# Swapping side chains on a nanobody against a DUF2493 domain-containing protein

The target was a DUF2493 domain-containing protein.

Target sequence: MIVIACGGRDFADGAFVVSALDALHRKTPISVLLNGGAHGADRHALVWAASAGVDHITYHANWKKHGRAAGPRRNAEMLKAAISIGAQLGETVGVVAFAGGAGTADMKRQSQKANVKVWEPVQ

Starting nanobody, numbered sequentially rather than by an antibody scheme: QLQLVESGGGLVQAGGSLRLSCTASGRILDAGWFRQGPGKEREFVALIDWDRGDTYYADSVKGRFTISRDNAKNTLYLQMNSLKSEDTAVYYCAAHRLIRSPRLVRRYWGKGTRVTVSS

Modelled complex:
Amino acid sequence: MIVIACGGRDFADGAFVVSALDALHRKTPISVLLNGGAHGADRHALVWAASAGVDHITYHANWKKHGRAAGPRRNAEMLKAAISIGAQLGETVGVVAFAGGAGTADMKRQSQKANVKVWEPVQ
Amino acid sequence: QLQLVESGGGLVQAGGSLRLSCTASGRILDAGWFRQGPGKEREFVALIDWDRGDTYYADSVKGRFTISRDNAKNTLYLQMNSLKSEDTAVYYCAAHRLIRSPRLVRRYWGKGTRVTVSS
């Protein structure tokens, strides 16, 4: 499975991120984890992937170049990449969205428009 | 193929310091250190994002180990201070490279460098 992990920049519960990703990985092995390089949930997911031996890609927003559009543009790029990788590997694509703000809401909205399932783990 | 060459391993007394190096043969997205102790599974030690320089550490090494990079030399470093016997392991450099088509990443591993911490 190809997974995008997202959530709030202030999401501090790293143990919950690990628990959720472990549960998903046991049910459907994660081949590649994509994240937005933000603080909080993104960082915890990145550390999880490194520790679990799961390949990962970080998609940074270019705030200098795109200003307020940088987050949505990065989310679109990340989603396109996840779908492309999934198609090439014959694997499903999903999003794990931890509690977050506008950037997380945007990621969920774009994913739903693309018919990519969004899982929202609840603490 | 990406080649990763570690160096700097050796024997050191507890409380001592050691610096590991890893040189990569091509462009990398991130790089890190992993270790495997006797009879144990390979475990994460530290990671650095190559472009941004953001660093991440396992809890067991926080405050003692420092990961860094030299972009000009395409080289990853691990400064290990206040070494303990439990830090005895083979240390592996690892890095992700973007495979342009099909936009897949792949993790590459070095052959490892042995670190022995004596009491």

All structures and effects on binding described here were computed, not measured.

## H96N

Carrying H96N, the binder was predicted to bind far more weakly than the starting design, the first incumbent. H96 had hydrogen-bonded to target D55 and rested against both D55 and H56. With asparagine, the binder could not be placed reliably on the target. Asparagine can also donate a hydrogen bond, so the histidine ring's reach and flat surface probably mattered.

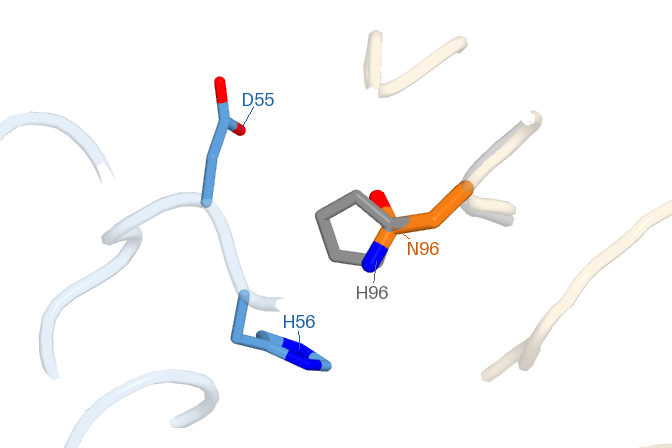
H96N beside target D55 and H56, with the old side chain in gray, the new one in orange and the target's residues in blue. Each close-up shows one of several predicted models, with close polar atoms joined by dashes; the discussion ignores those that don't recur across predictions.

## D30S, L104I and R107Y

The variant with D30S, L104I and R107Y bound much less strongly than the incumbent in the prediction. D30 had hydrogen-bonded to target H56, L104 had leaned on target I85, and R107 had touched target G53 while hydrogen-bonding to the V54 backbone. No dependable complex emerged, and the loss could not be assigned to any one swap.

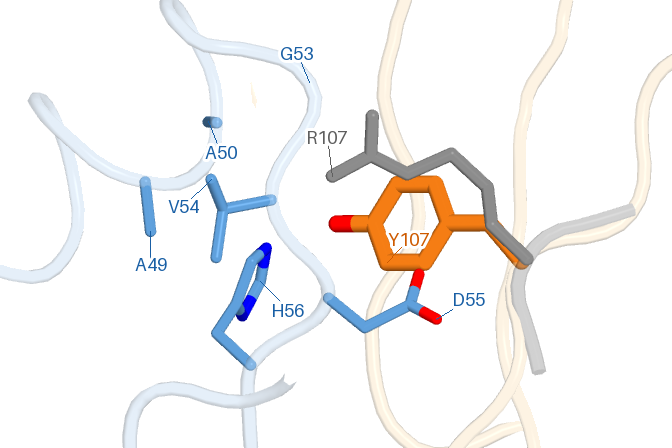
R107Y near target G53, V54, D55 and H56, with the variant overlaid on the incumbent's pose.

## R52L, H96N and L104W

In this binder, R52L, H96N and L104W together sharply reduced predicted binding. R52 had lain against target H60, H96 against target D55 and H56, and L104 against target I85. Where their replacements sat was uncertain. H96N had already caused a large loss alone, so this variant said little about the other two swaps.

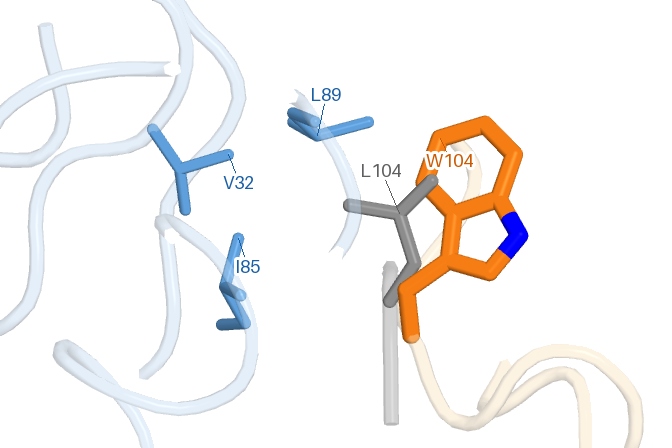
L104W near target V32, I85 and L89, with the variant overlaid on the incumbent's pose.

## P102L

When P102L was modeled, the complex with the target was destabilized. P102 had only grazed target I85 and Q88, whereas L102 made a backbone hydrogen bond to Q88. That new contact did not explain the decline. Proline restricts the backbone, so it may have held this binder loop in a useful shape. The incumbent kept it.

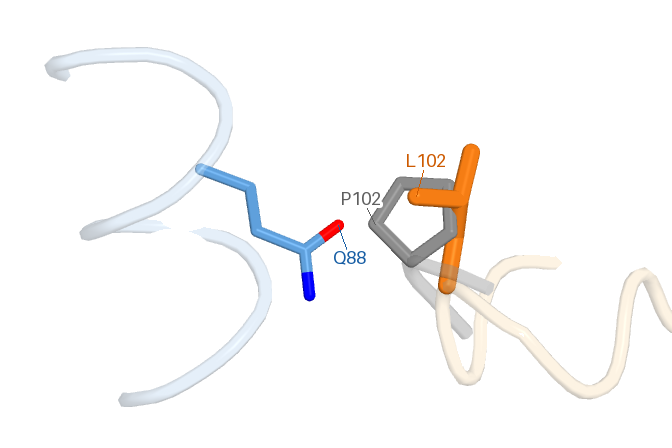
P102L beside target Q88.

## R52Q, Y56F and R106D

Given R52Q, Y56F and R106D, the variant was expected to fall far short of the incumbent in binding the target. Binder Y56 had covered R43, L46 and V47 on a target helix, R52 had met target H60, and R106 had brushed target D55. The variant had no convincing placement. Losing the tyrosine hydroxyl or bringing a negative charge near D55 could have hurt, but neither change was isolated.

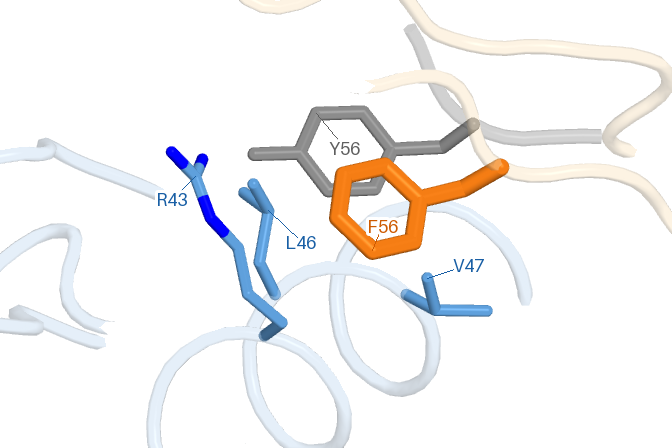
Y56F beside target R43, L46 and V47.

## R52N, Y56W and L104M

Carrying R52N, Y56W and L104M, the binder was severely impaired in predicted binding relative to the incumbent. The swaps altered the side chains facing target H60, the R43 helix and I85, and left the binding geometry unresolved. Tryptophan may have been too bulky for the tyrosine's place, although the other swaps could equally have been responsible.

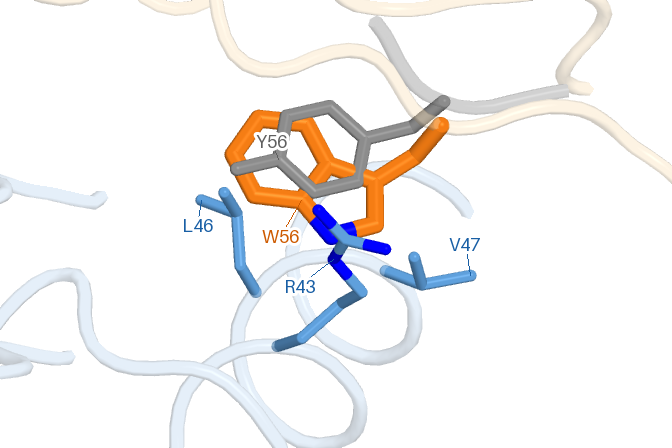
Y56W beside target R43, L46 and V47.

## D51S

The D51S variant was predicted to bind more strongly than the incumbent, and it took over that role. D51 had made no consistent contact with the target, while S51 lightly touched target H60. Elsewhere, binder L47 gained packing against target H56, and binder R107 lost its packing against target G53.

Serine's own contact seemed too light to account for the gain. Removing a negative charge from a binder loop that also held D49 and D54 may have let the loop settle more favorably.

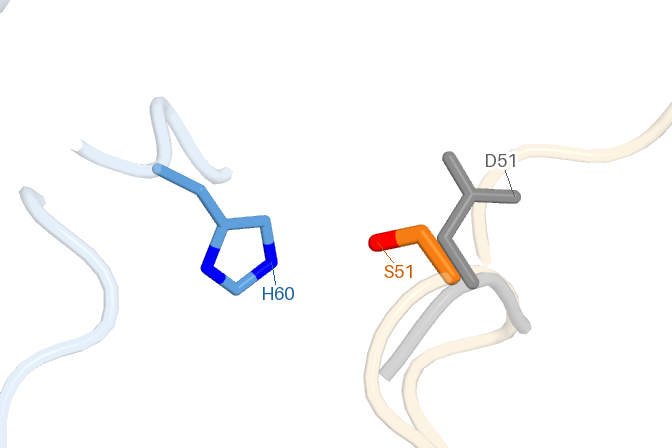
D51S beside target H60.

## D30H, T55W and R103I

In the binder now carrying S51, the combination of D30H, T55W and R103I greatly reduced computed binding. D30 had sat by target H56, the backbone of T55 had hydrogen-bonded to target R43, and R103 had skimmed target I57 and I85. The modeled arrangement was too uncertain to show which of these separate sites had been disturbed.

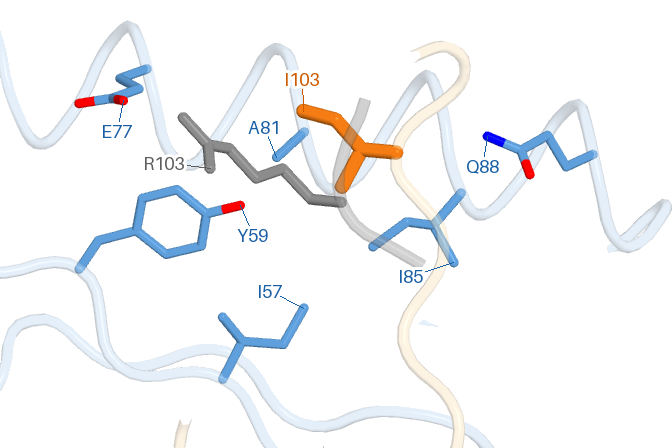
R103I among target I57, Y59, E77, A81, I85 and Q88.

## I28L

When I28L was modeled, the complex was essentially unaffected. Neither isoleucine nor leucine at this binder position kept up any contact with the target. Trading one hydrophobic isomer for another presumably changed little that the target could feel, and the incumbent stayed.

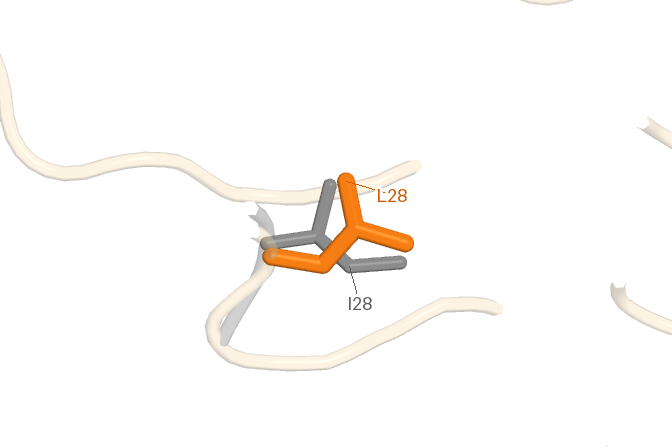
I28L, with no target residue close enough to draw.

## S51G, T55R and Y56H

Given S51G, T55R and Y56H, the variant was expected to trail the incumbent by a wide margin. S51 had lain near target H60, while binder T55 and Y56 had engaged the target helix around R43. No reliable new contacts could be read. Arginine might have repelled R43, histidine might have covered target L46 and V47 less well, or glycine might have loosened the loop.

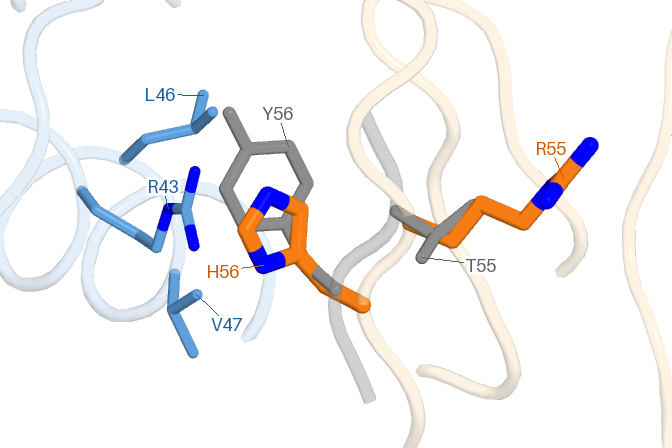
Y56H and T55R beside target R43, L46 and V47.

## S51T, Y56E and P102Y

With S51T, Y56E and P102Y, the binder's predicted binding was heavily impaired. S51 and P102 had made only glancing contact with target H60 and Q88, respectively, whereas Y56 had packed along the target's R43 helix. The variant found no well-defined position. Glutamate is a poor chemical match for the nonpolar L46 and V47 on that helix, which made it a plausible but unproven culprit.

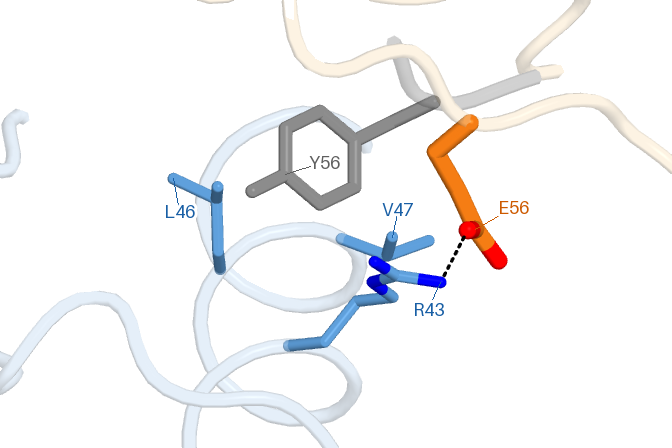
Y56E beside target R43, L46 and V47.

## L104F

The L104F variant bound about as strongly as the incumbent in the prediction. Leucine had packed against target I85, and phenylalanine reached both I85 and its neighbor S84. The site appeared to have room for an aromatic ring, but the broader contact brought no clear advantage, so L104 was retained.

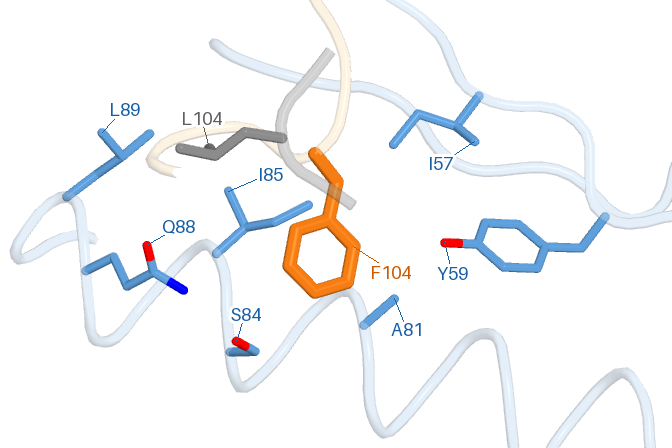
L104F near target residues including I57, S84, I85 and Q88.

## I28L, R103H and R106K

In this binder, I28L, R103H and R106K together boosted predicted binding, and all three joined D51S in the new incumbent. R103 had only brushed target I57 and I85, but H103 nestled against A81, S84 and I85 on a target helix. Binder positions 28 and 106 had no lasting target contact before or after.

A compact ring may have suited that helical surface better than a long, charged arginine. I28L had been neutral alone, but R103H was not separated from R106K, so the gain belonged to the combination.

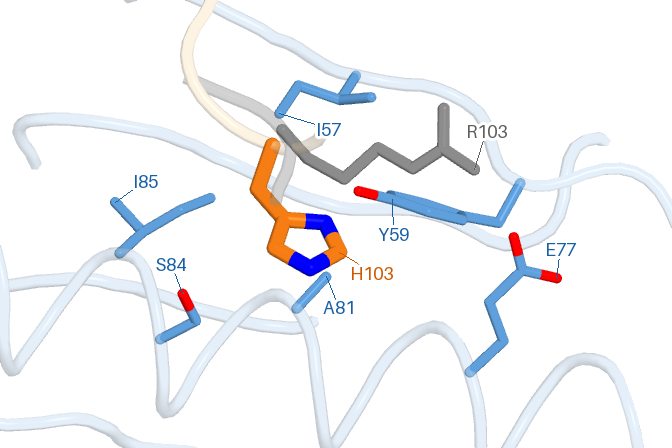
R103H among target I57, Y59, E77, A81, S84 and I85.

## R100G

When R100G was modeled, the complex was about as stable as before. Neither the binder's arginine nor the glycine replacing it engaged the target consistently, which probably explained why a whole side chain could be removed at so little cost. The swap was not carried forward.

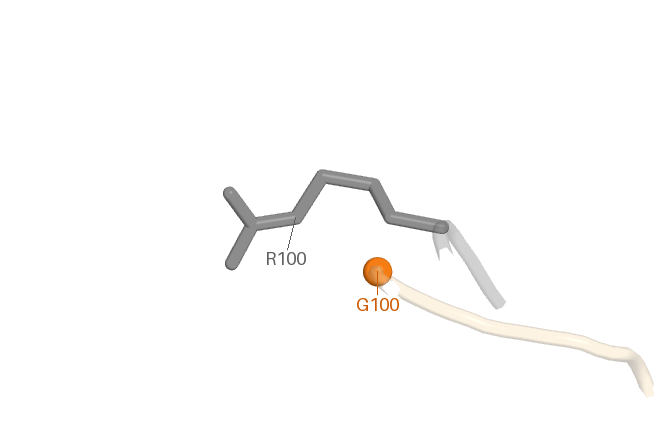
R100G, with no target residue close enough to draw.

## D30L, D49Y and S101L

Given D30L, D49Y and S101L, the variant was expected to bind far less well than the incumbent. D49 had packed against and hydrogen-bonded to target H60, S101 had hydrogen-bonded to target Q88, and D30 by now only grazed target H56. The resulting complex was too uncertain to interpret. Each swap replaced a small polar group with a larger, more hydrophobic one, so lost hydrogen bonds and crowding were both possible causes.

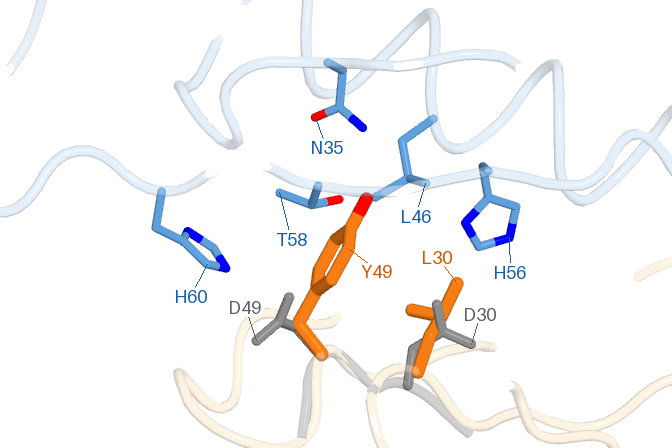
D49Y and D30L near target H56, T58 and H60, with the variant overlaid on the incumbent's pose.

## D54T, S101H and L104Y

Carrying D54T, S101H and L104Y, the binder was roughly unchanged in predicted binding. T54 gave up the aspartate's faint contact with target G37 and H60, and H101 lost the serine's hydrogen bond to target Q88. Y104 merely skimmed target I85, where leucine had packed against I85 and Q88. Binder H103 also lost its packing on I85, while binder V105 gained contact with target V32.

That gain may have offset the losses, or the lost contacts may have contributed little. The incumbent stayed.

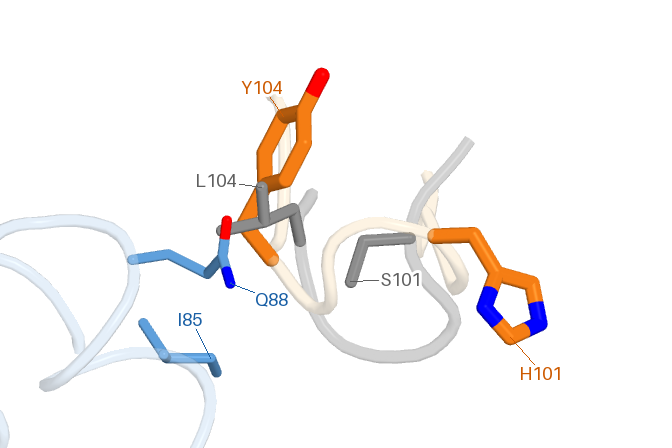
L104Y and S101H beside target I85 and Q88.

## T55W

The T55W variant was predicted to bind far less strongly than the incumbent. Both threonine and tryptophan made a backbone hydrogen bond to target R43, so the contacts did not explain the drop. Threonine favors extended backbone shapes and might have helped position neighboring Y56 on the binder. This swap alone could also have accounted for the earlier loss when it accompanied D30H and R103I.

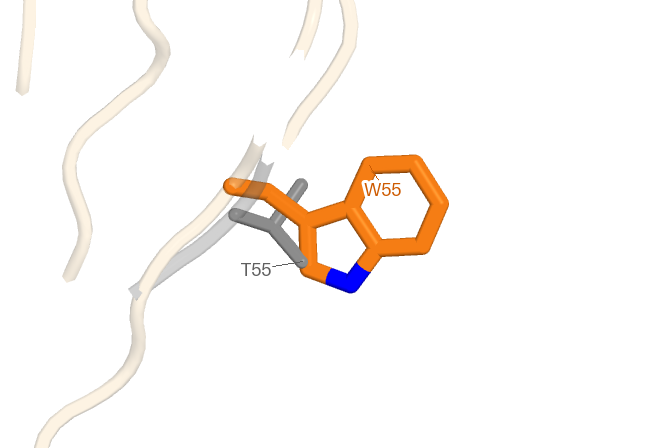
T55W, with no target residue close enough to draw.

## L47Q, R52T and R107H

In this binder, L47Q, R52T and R107H together cut predicted binding steeply. L47 had packed against target L46 and H56, while R52 had lain on target H60 and hydrogen-bonded to the A61 backbone. R107 had formed a salt bridge with target D55 and a hydrogen bond to the V54 backbone.

No trustworthy bound arrangement emerged. Making a hydrophobic contact polar and shortening both arginines could each have been costly, but their shares were unknown.

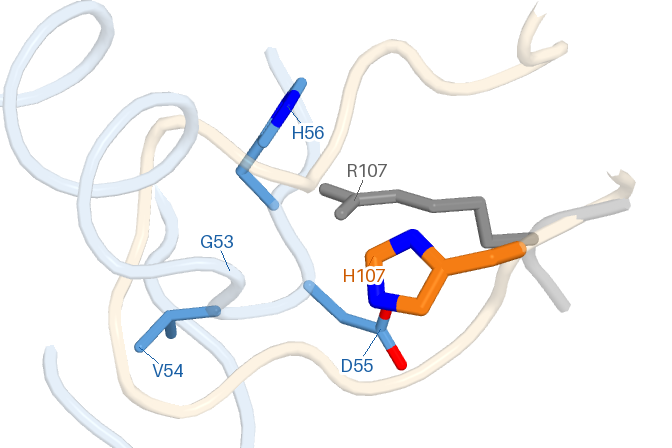
R107H near target G53, V54, D55 and H56, with the variant overlaid on the incumbent's pose.

## The best design: I28L, D51S, R103H and R106K

The top-ranked variant carried I28L, D51S, R103H and R106K. It was predicted to bind far better than the starting design, with a confidently modeled interface.

Final sequence: QLQLVESGGGLVQAGGSLRLSCTASGRLLDAGWFRQGPGKEREFVALIDWSRGDTYYADSVKGRFTISRDNAKNTLYLQMNSLKSEDTAVYYCAAHRLIRSPHLVKRYWGKGTRVTVSS

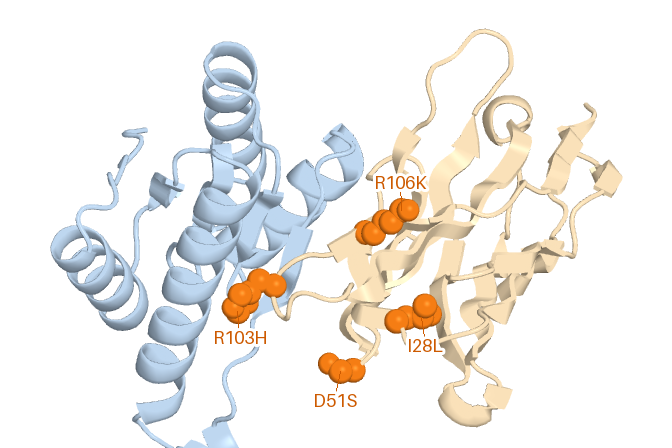
The whole final complex, with the target in pale blue, the binder in pale orange and the side chains that differ from the start as orange spheres.

## What this target wants from a binder

The predictions favored hydrophobic and aromatic side chains against the target helix spanning R43 to S51, supplied by binder F44, L47 and Y56. Along the target stretch from V54 to A61, they favored polar partners: binder H96 and R107 at target D55, and binder D49 and R52 at target H60, with binder V105 covering the nonpolar I57. Among these, only H96 was swapped alone. The case for the others rested on contacts and, for some, on combined swaps.

Against the target helix from A81 to Q88, the favored binder loop held proline at 102, histidine at 103 and a hydrophobic residue at 104, where leucine and phenylalanine did about equally well. At binder position 51, small, neutral serine was preferred to aspartate. Positions 28 and 100 tolerated their swaps, as did 54 and 101 within one combination.

The clearest swaps to avoid, according to the predictions, were H96N and T55W, followed by P102L. Every combination that altered binder D30, R52 or Y56 also fared far worse, which argued for caution at those positions without establishing any of them as the cause.